Antibody Fv variants against ribosomal protein uL18

The target is large ribosomal subunit protein uL18 from the Patescibacteria group.

Target sequence: MIHQVTIKQRRSKRVARIRAALVGSVRRPRLAIFRSHRSLYGQLIDDEKQITIGSVKTGGTNTASGSALGTSIIDLCRKKKIKQLIFDRGGYKYHGVIKQVADTVREGGIIV

Starting Fv, with the heavy chain (HC) and light chain (LC) each numbered sequentially: VH: EVTLKESGPALVKPTQTLTLTCTFSGFSLATDNGSVGWIRQPPGKALEWLANILFSNLKFYNPSLKNRLTISKDTSKNQVVLTMTNMDPVDTATYYCARLRRGYFDVWGQGTMVTVSS VL: DIQMTQSPSSLSASVGDRVTITCLASEDIYKRLAWYQQKPGKAPKLLIYAADKLQSGVPSRFSGSGSGTDYTLTISSLQPEDFATYYCQQYFGYSGTFGGGTKVEIK

Here is the predicted structure of the unmutated complex.
Amino acid sequence: MIHQVTIKQRRSKRVARIRAALVGSVRRPRLAIFRSHRSLYGQLIDDEKQITIGSVKTGGTNTASGSALGTSIIDLCRKKKIKQLIFDRGGYKYHGVIKQVADTVREGGIIV
Amino acid sequence: EVTLKESGPALVKPTQTLTLTCTFSGFSLATDNGSVGWIRQPPGKALEWLANILFSNLKFYNPSLKNRLTISKDTSKNQVVLTMTNMDPVDTATYYCARLRRGYFDVWGQGTMVTVSS
Amino acid sequence: DIQMTQSPSSLSASVGDRVTITCLASEDIYKRLAWYQQKPGKAPKLLIYAADKLQSGVPSRFSGSGSGTDYTLTISSLQPEDFATYYCQQYFGYSGTFGGGTKVEIK
Repeated sequence: MIHQVTIKQRRSKRVARIRAALVGSVRRPRLAIFRSHRSLYGQLIDDEKQITIGSVKTGGTNTASGSALGTSIIDLCRKKKIKQLIFDRGGYKYHGVIKQVADTVREGGIIV
Repeated sequence: EVTLKESGPALVKPTQTLTLTCTFSGFSLATDNGSVGWIRQPPGKALEWLANILFSNLKFYNPSLKNRLTISKDTSKNQVVLTMTNMDPVDTATYYCARLRRGYFDVWGQGTMVTVSS
Repeated sequence: DIQMTQSPSSLSASVGDRVTITCLASEDIYKRLAWYQQKPGKAPKLLIYAADKLQSGVPSRFSGSGSGTDYTLTISSLQPEDFATYYCQQYFGYSGTFGGGTKVEIK
């Protein structure tokens, strides 16, 4: 007992780490990425107020579509005066299309 | 090695439109994801940012000049073009193009002097 | 809208001197700051990016420091080729604001 963290404690610690690492705000929203068979989606989320600040979508799921999504994210950030994001890859590996989205957003001068 | 070169007229009359071209060597706008900005400097004065075009074709303009500026790229010619309308003698300056990296400029052209005078 | 205040506007120094130039941003810019050197009749040259990262090919006597709103360029031992005008530039904002410049002249 003393040397073994309980299942409840491990689960609670994991949940706390996830929430602390990926908690968006109005000043630094969370960029959540979703990928369907045909489309890429991005949402800017203020987790503190539990609202979606804005969302974007692109057709296709290749690297060019990743760049297009990133461009739409830059434009949304500019309109909302957002200069910083928390990147949430949504359980996808950080390479290929997902990395291309993040790289494109960074070229717009946004801290990710 | 990456180099940039500005070209355009040395003399422009008031009210005319200035068109400047930035030509790249050592990389391809079509394949190398290049981003470019334009900066000017009146004689003896500080640098002033004009416009950026990202590799994704998203465009940003200096707010005080945005109604006068247009930036575009022609990947087939490896060029970026800046157009500035309604030129005035106060627009007399050296105009630079430069490669943009996340907001800063790591490679600059040599600049081209544009004089606006009757 | 982020304003940059660069100081001093000019200074006189001798070869071998330590030179310090400062830039103040009107708000936190999270180290999104670059330093440029410009010699008369020449294009600017990037020295420092990300507040403290030395650009390739720039002599190690140049260094940058700072965070938040306060940033500094230091030349540890001024050389004859370092007499130039220096500019800071913030790139946290979408419009990329330059400082007013600092002219470094021979004493």

All structures and outcomes here are computed rather than measured, so read them as plausible but untested predictions.

Step 1. The mutation is LC Y94E, in CDR-L3. LC Tyr94 lies against the target's Cys77, Arg78 and Ile110 and hydrogen-bonds to the backbone of its Ile82. In this variant, predicted recognition of the target is far poorer, so the starting design remains the parent sequence, the best so far and the base for the next mutation. The model cannot place the variant reliably, which leaves no new contacts to inspect. A charged carboxylate is probably a poor substitute for a ring on this largely nonpolar patch.

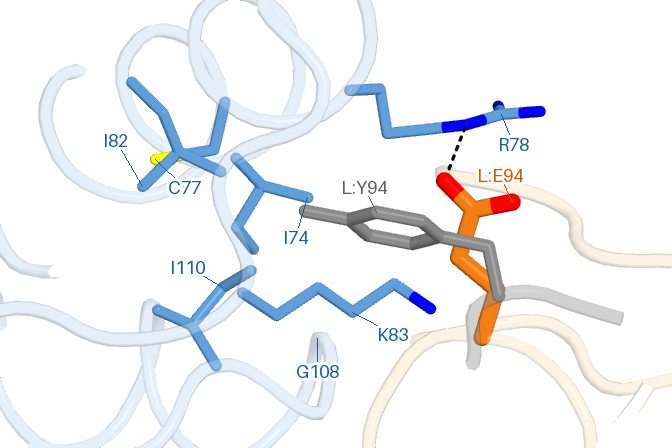
LC Y94E near target Cys77, Arg78, Ile82 and Ile110, with the old side chain in gray, the new one in orange and target residues in blue. The close-ups each come from a single predicted structure, whose polar contacts are dashed; the text counts only contacts that most of the models share.

Step 2. LC Y94F removes only the hydroxyl from the same tyrosine, which touches target Cys77, Arg78, Ile82 and Ile110. The binder is predicted to outperform the parent sequence, and the mutation is carried forward. LC Phe94 keeps the ring's packing but gives up the hydrogen bond to Ile82. Elsewhere, HC Leu58 gains contact with target Asp75, and LC Tyr30 loses its hydrogen bond to target Gln84. Burying a hydroxyl means stripping away its water, and the bond it made here may not have repaid that cost.

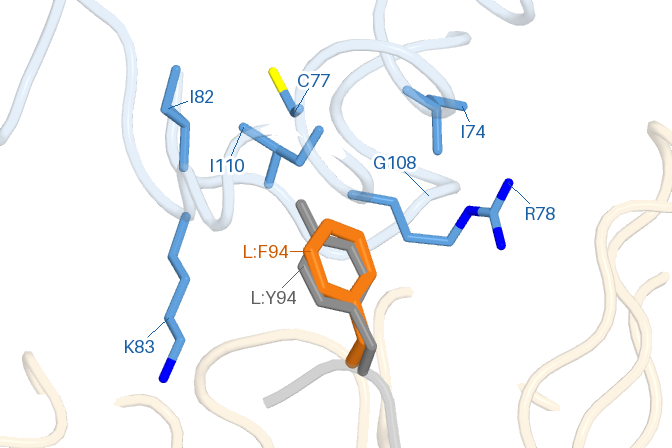
LC Y94F beside target Cys77, Arg78, Ile82 and Ile110.

Step 3. LC F92D puts aspartate in place of another CDR-L3 ring, which rests on target Lys83, Gln84 and Ile111. Taken alone, this variant is expected to bind far less tightly than the parent sequence, and it is dropped. No dependable binding arrangement emerges. Although the nearby lysine offers an opposite charge, a short acid probably cannot replace the ring's broad contact with the isoleucine and the carbon stems of its neighbours.

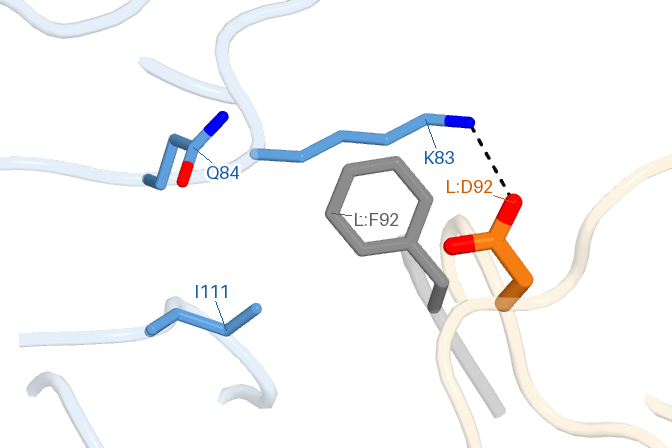
LC F92D with target Lys83, Gln84 and Ile111.

Step 4. HC L58A shortens a CDR-H2 leucine that sits against Thr71, Ile74 and Asp75 on a target helix. Modelling places it far below the parent sequence, so leucine stays. The variant's position on the target is uncertain. Alanine likely falls short of the helix, removing a hydrophobic contact that helps seat the loop.

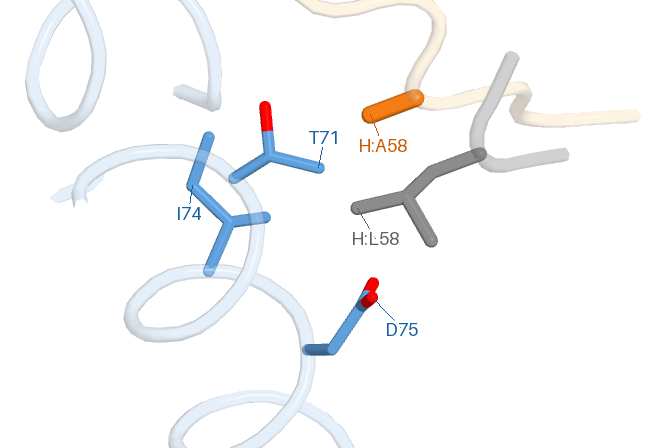
HC L58A with target Thr71, Ile74 and Asp75.

Step 5. HC R102E reverses a charge in CDR-H3. HC Arg102 touches both Arg106 and Glu107 of the target, lying close to the like charge of the first and forming a salt bridge with the second. The predicted verdict is roughly neutral, and the parent sequence is unchanged. HC Glu102 still touches both residues, but the salt bridge is gone and its like-charged neighbour is now Glu107. With opposite charges side by side on the target, either sign may meet a similar mix of attraction and repulsion.

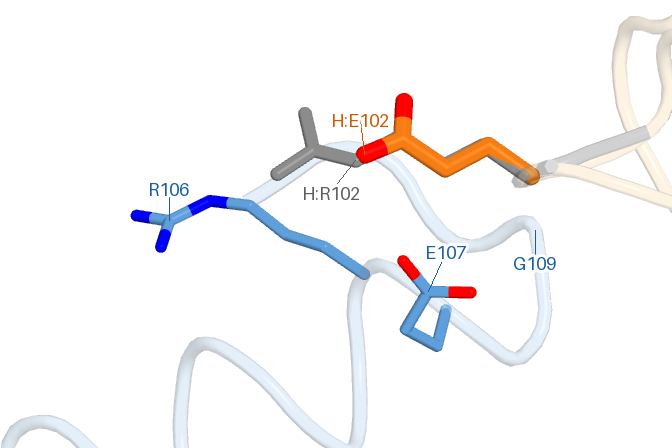
HC R102E near target Arg106, Glu107 and Gly109.

Step 6. HC R101T changes the adjacent arginine, which only grazes target Glu107. In this variant, modelled recognition is poorer, and arginine is retained. HC Thr101 is just as marginal a contact, while HC Arg102 gains a backbone hydrogen bond to Glu107. These contacts do not explain the loss, though an effect on loop shape or longer-range electrostatics is possible.

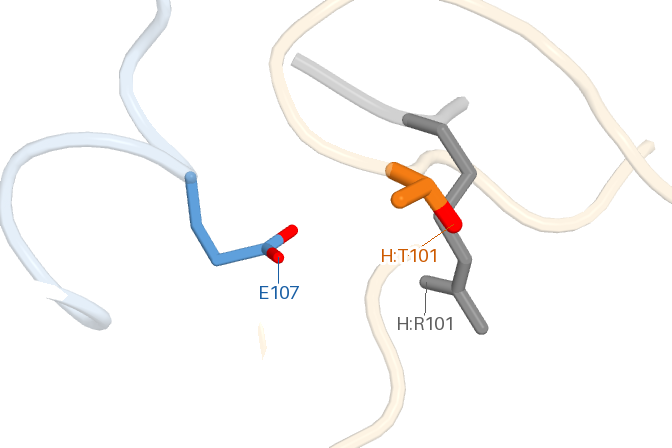
HC R101T with target Glu107.

Step 7. LC F92W enlarges the ring that meets target Lys83, Gln84 and Ile111. The binder is predicted to underperform the parent sequence by a wide margin, and phenylalanine stays. The model finds no trustworthy complex. Aromatic character alone is apparently not enough, and since aspartate also fares badly, the site may be selective for both shape and chemistry.

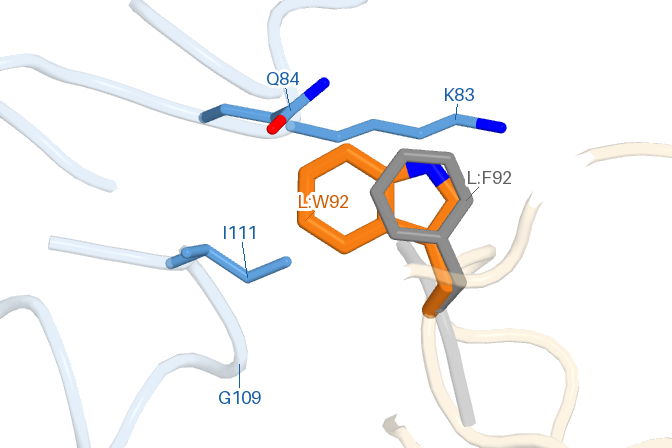
LC F92W, laid onto the parent sequence's pose, with target Lys83, Gln84, Gly109 and Ile111.

Step 8. LC F92L and LC G93W are made together. LC Phe92 covers target Lys83, Gln84 and Ile111, while LC Gly93 lightly brushes target Lys83 and Gly109. Taken as a pair, the mutations are expected to make binding far weaker than that of the parent sequence, and neither is kept. The placement is too uncertain to show contacts. Losing one ring and crowding in another next door could each do harm, and this variant cannot separate the two.

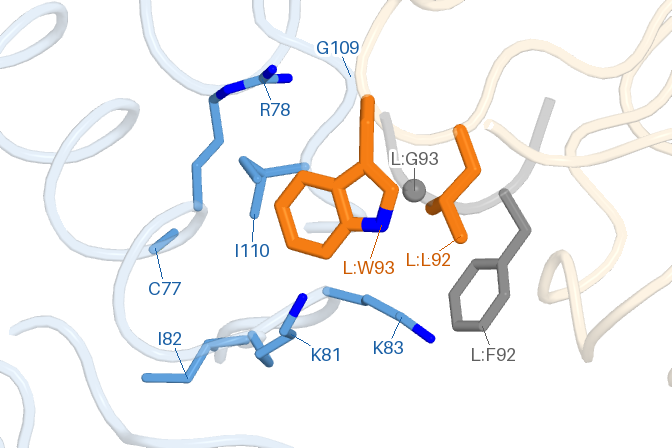
LC F92L and LC G93W among target residues including Ile82, Lys83, Gly109 and Ile110.

Step 9. LC G93L changes only the glycine, at the edge of target Lys83 and Gly109. The prediction puts it far below the parent sequence, so glycine remains. Again there is no reliable bound structure. Glycine fits tight spaces and adopts backbone angles that other residues find costly, and either property could matter between the two rings of CDR-L3.

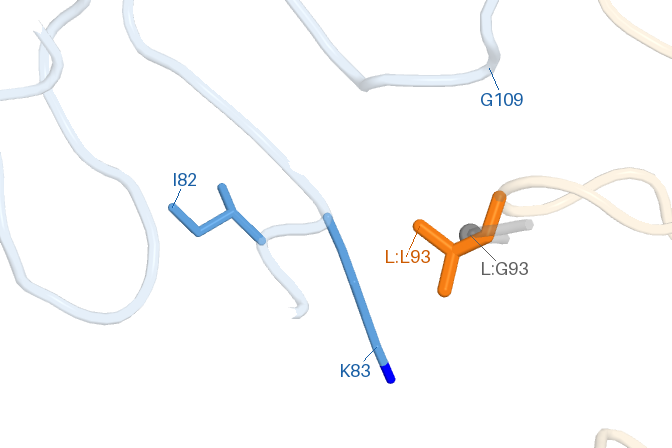
LC G93L near target Ile82, Lys83 and Gly109.

Step 10. HC R102E is combined with LC F92L, altering the arginine beside target Arg106 and Glu107 and the ring on target Lys83, Gln84 and Ile111. The computed verdict is a large loss, and the pair is discarded. The model does not settle on a binding mode. Because HC R102E alone is about neutral in step 5, suspicion falls on LC F92L, either by itself or in combination with it.

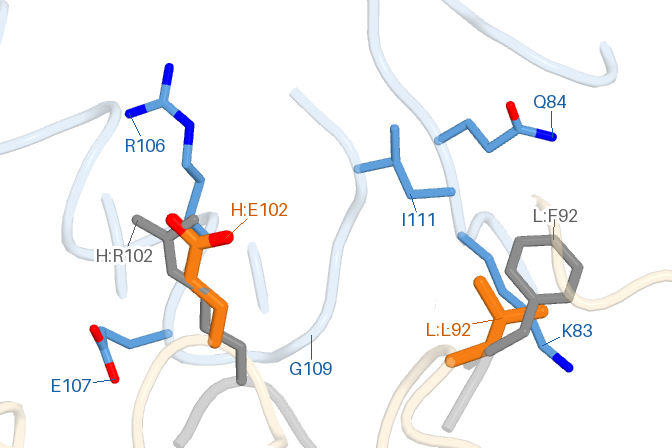
HC R102E and LC F92L with target Lys83, Gln84, Arg106, Glu107 and Ile111.

Step 11. HC S56T is combined with HC R102E. HC Ser56, in CDR-H2, touches target Thr71, and HC Arg102 lies against target Arg106 while pairing with Glu107. In this variant, predicted recognition is better, and both mutations enter the parent sequence. HC Thr56 still meets Thr71, and HC Glu102 rests on Arg106 without the close approach to Glu107's charge seen in step 5. As the charge reversal alone changes little, threonine probably contributes, independently or together with it. Its extra methyl group may fit the helix more snugly or steady the loop.

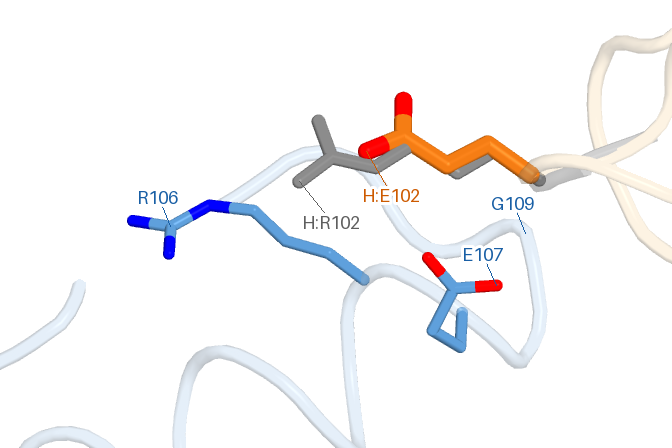
HC R102E, one mutation of the pair, with target Arg106, Glu107 and Gly109.

Step 12. HC R101N and LC R32V replace two arginines. The first makes only glancing contact with target Glu107, and the second, in CDR-L1, leans on target Ile111. The binder is predicted to fall far short of the parent sequence, so both arginines stay. No credible placement is available for reading contacts. Valine may be too short to reach Ile111, but step 6 shows that HC position 101 is also sensitive, so the blame cannot be assigned.

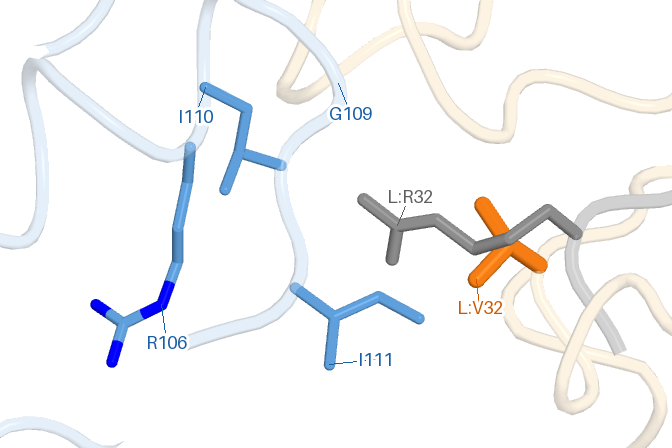
LC R32V near target Arg106, Gly109, Ile110 and Ile111.

Step 13. HC N33L and LC R32M change a CDR-H1 asparagine that just reaches target Gln100 and the arginine on target Ile111. Taken together, they are expected to give far weaker binding than the parent sequence, and both are dropped. The bound geometry is unresolved. Methionine keeps much of arginine's length without its charge, and leucine lacks asparagine's polar amide, so either change might be responsible. Both variants that replace LC Arg32 fare badly, but neither isolates it.

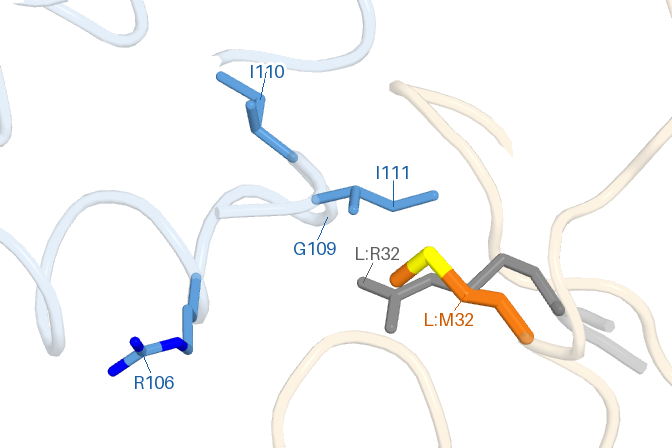
LC R32M near target Arg106, Gly109, Ile110 and Ile111.

Step 14. HC L100A trims a CDR-H3 leucine that has only slight contact with target Glu107. Modelling places it above the parent sequence, and it is carried forward. HC Ala100 itself still hardly meets the target, and the new contacts appear in other loops. HC Asn33 hydrogen-bonds to target Gln100, HC Ser35 gains a backbone hydrogen bond to target Glu107, and HC Phe60 reaches target Gly108. Removing bulk here may let the neighbouring loops settle closer to the helix.

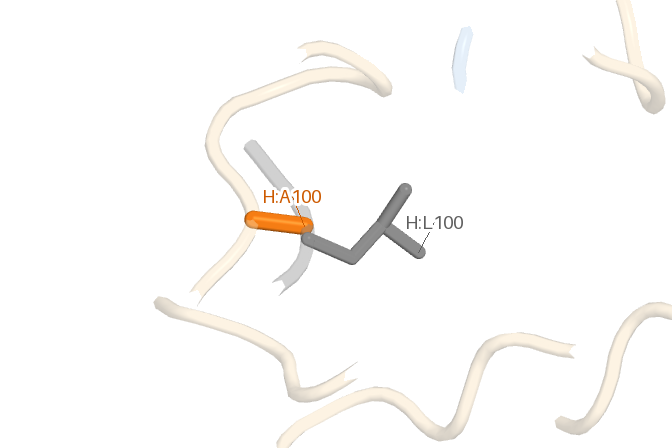
HC L100A, with no target residue near enough to be drawn.

Step 15. LC F92L is now made by itself, replacing the ring on target Lys83, Gln84 and Ile111. The predicted verdict is a loss, and phenylalanine is retained. LC Leu92 holds on to Lys83 and Ile111 but not Gln84, which now forms a hydrogen bond with LC Tyr30, and LC Phe94 picks up target Ile74. Across the interface, HC Ser35 loses its hydrogen bonds to target Glu107, and HC Phe60 leaves target Gly108. Leucine seems to fill the ring's place only partly, perhaps shifting how the whole Fv sits.

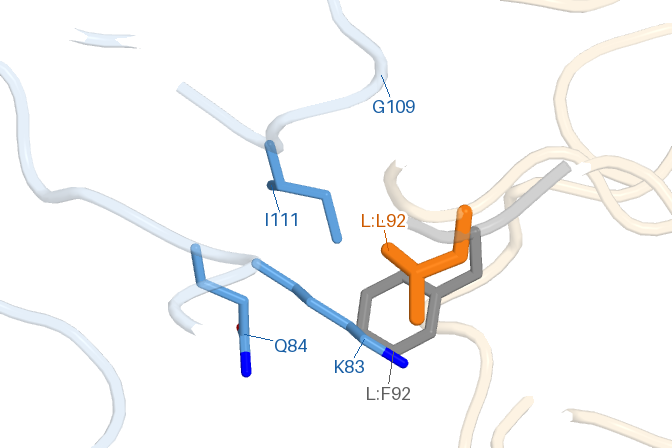
LC F92L with target Lys83, Gln84, Gly109 and Ile111.

Step 16. HC F55M puts a flexible chain in place of the CDR-H2 ring that lies on target Thr104 and Glu107. In this variant, computed recognition is poorer, so the parent sequence stands. HC Met55 merely skims target Ser67 and Gln100. HC Ser35 loses its hydrogen bonds to Glu107, and HC Glu102 now sits near that residue's like charge. The flat ring probably supports the arrangement around Glu107 in a way methionine does not.

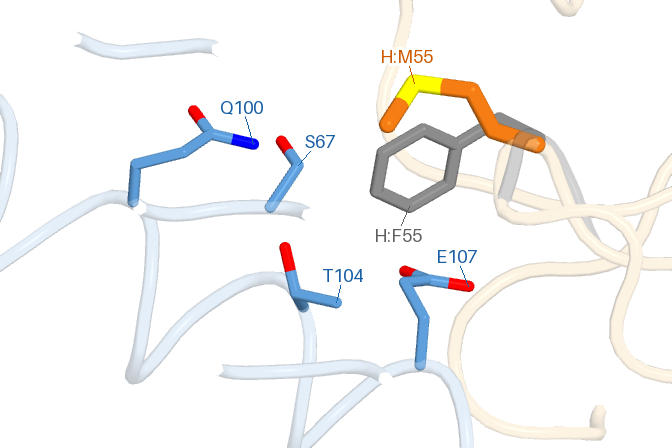
HC F55M with target Ser67, Gln100, Thr104 and Glu107.

Step 17. LC F92D and LC F94Q make both ring positions polar. LC Phe92 contacts target Lys83, Gln84 and Ile111, and LC Phe94 contacts target Cys77, Arg78, Ile82 and Ile110. The binder is predicted to underperform the parent sequence severely, and neither mutation is kept. LC Asp92 forms a salt bridge with Lys83, while LC Gln94 hydrogen-bonds to the backbone of target Glu107 and touches Gly108. Backbone hydrogen bonds disappear between HC Ser35 and target Glu107, HC Lys59 and target Arg78, and LC Gly93 and target Gly109. The new polar contacts apparently cannot make up for these bonds and the lost ring packing, though each mutation's share is unknown.

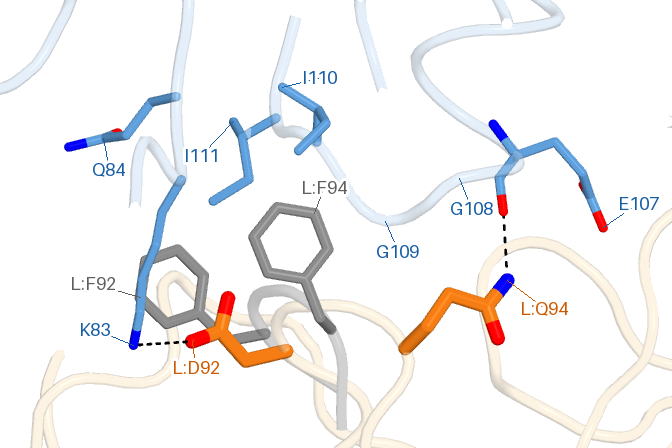
LC F92D and LC F94Q among target residues including Lys83, Gln84, Glu107, Gly108 and Ile111.

The best design overall is the parent sequence set in step 14, which carries LC Y94F, HC S56T, HC L100A and HC R102E. It is predicted to be a far better binder than the starting design, and its interface is modelled with confidence.

Final sequence: VH: EVTLKESGPALVKPTQTLTLTCTFSGFSLATDNGSVGWIRQPPGKALEWLANILFTNLKFYNPSLKNRLTISKDTSKNQVVLTMTNMDPVDTATYYCARAREGYFDVWGQGTMVTVSS VL: DIQMTQSPSSLSASVGDRVTITCLASEDIYKRLAWYQQKPGKAPKLLIYAADKLQSGVPSRFSGSGSGTDYTLTISSLQPEDFATYYCQQYFGFSGTFGGGTKVEIK

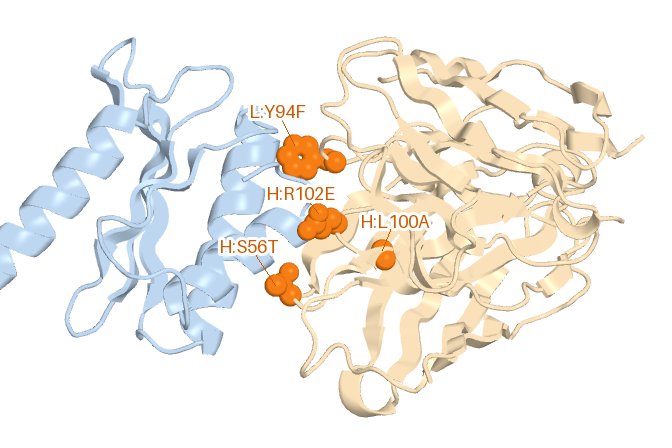
The whole final complex, with the target in pale blue, the binder in pale orange and the side chains that differ from the start as orange spheres.

Against this target, the predictions favor well-fitted nonpolar side chains in CDR-L3 and CDR-H2. On the LC, that means phenylalanine at 92 against target Lys83, Gln84 and Ile111, phenylalanine at 94 against target Cys77, Arg78, Ile82 and Ile110, and glycine between them. On the HC, it means the ring of Phe55 on target Thr104 and Glu107, and the reach of Leu58 to target Thr71 and Ile74.

Around that core, the predictions favor a small alanine at HC 100, which comes with hydrogen bonds from CDR-H1 to target Gln100 and Glu107. They also favor HC Thr56 paired with HC Glu102, although position 102 alone tolerates either charge. They support keeping HC Arg101 and, less certainly, LC Arg32.

They disfavor acids at LC 92 or 94, tryptophan or leucine at LC 92, bulk at LC 93, alanine at HC 58 and methionine at HC 55. Above all, they argue against trading the CDR-L3 rings for polar side chains, even when a new salt bridge results.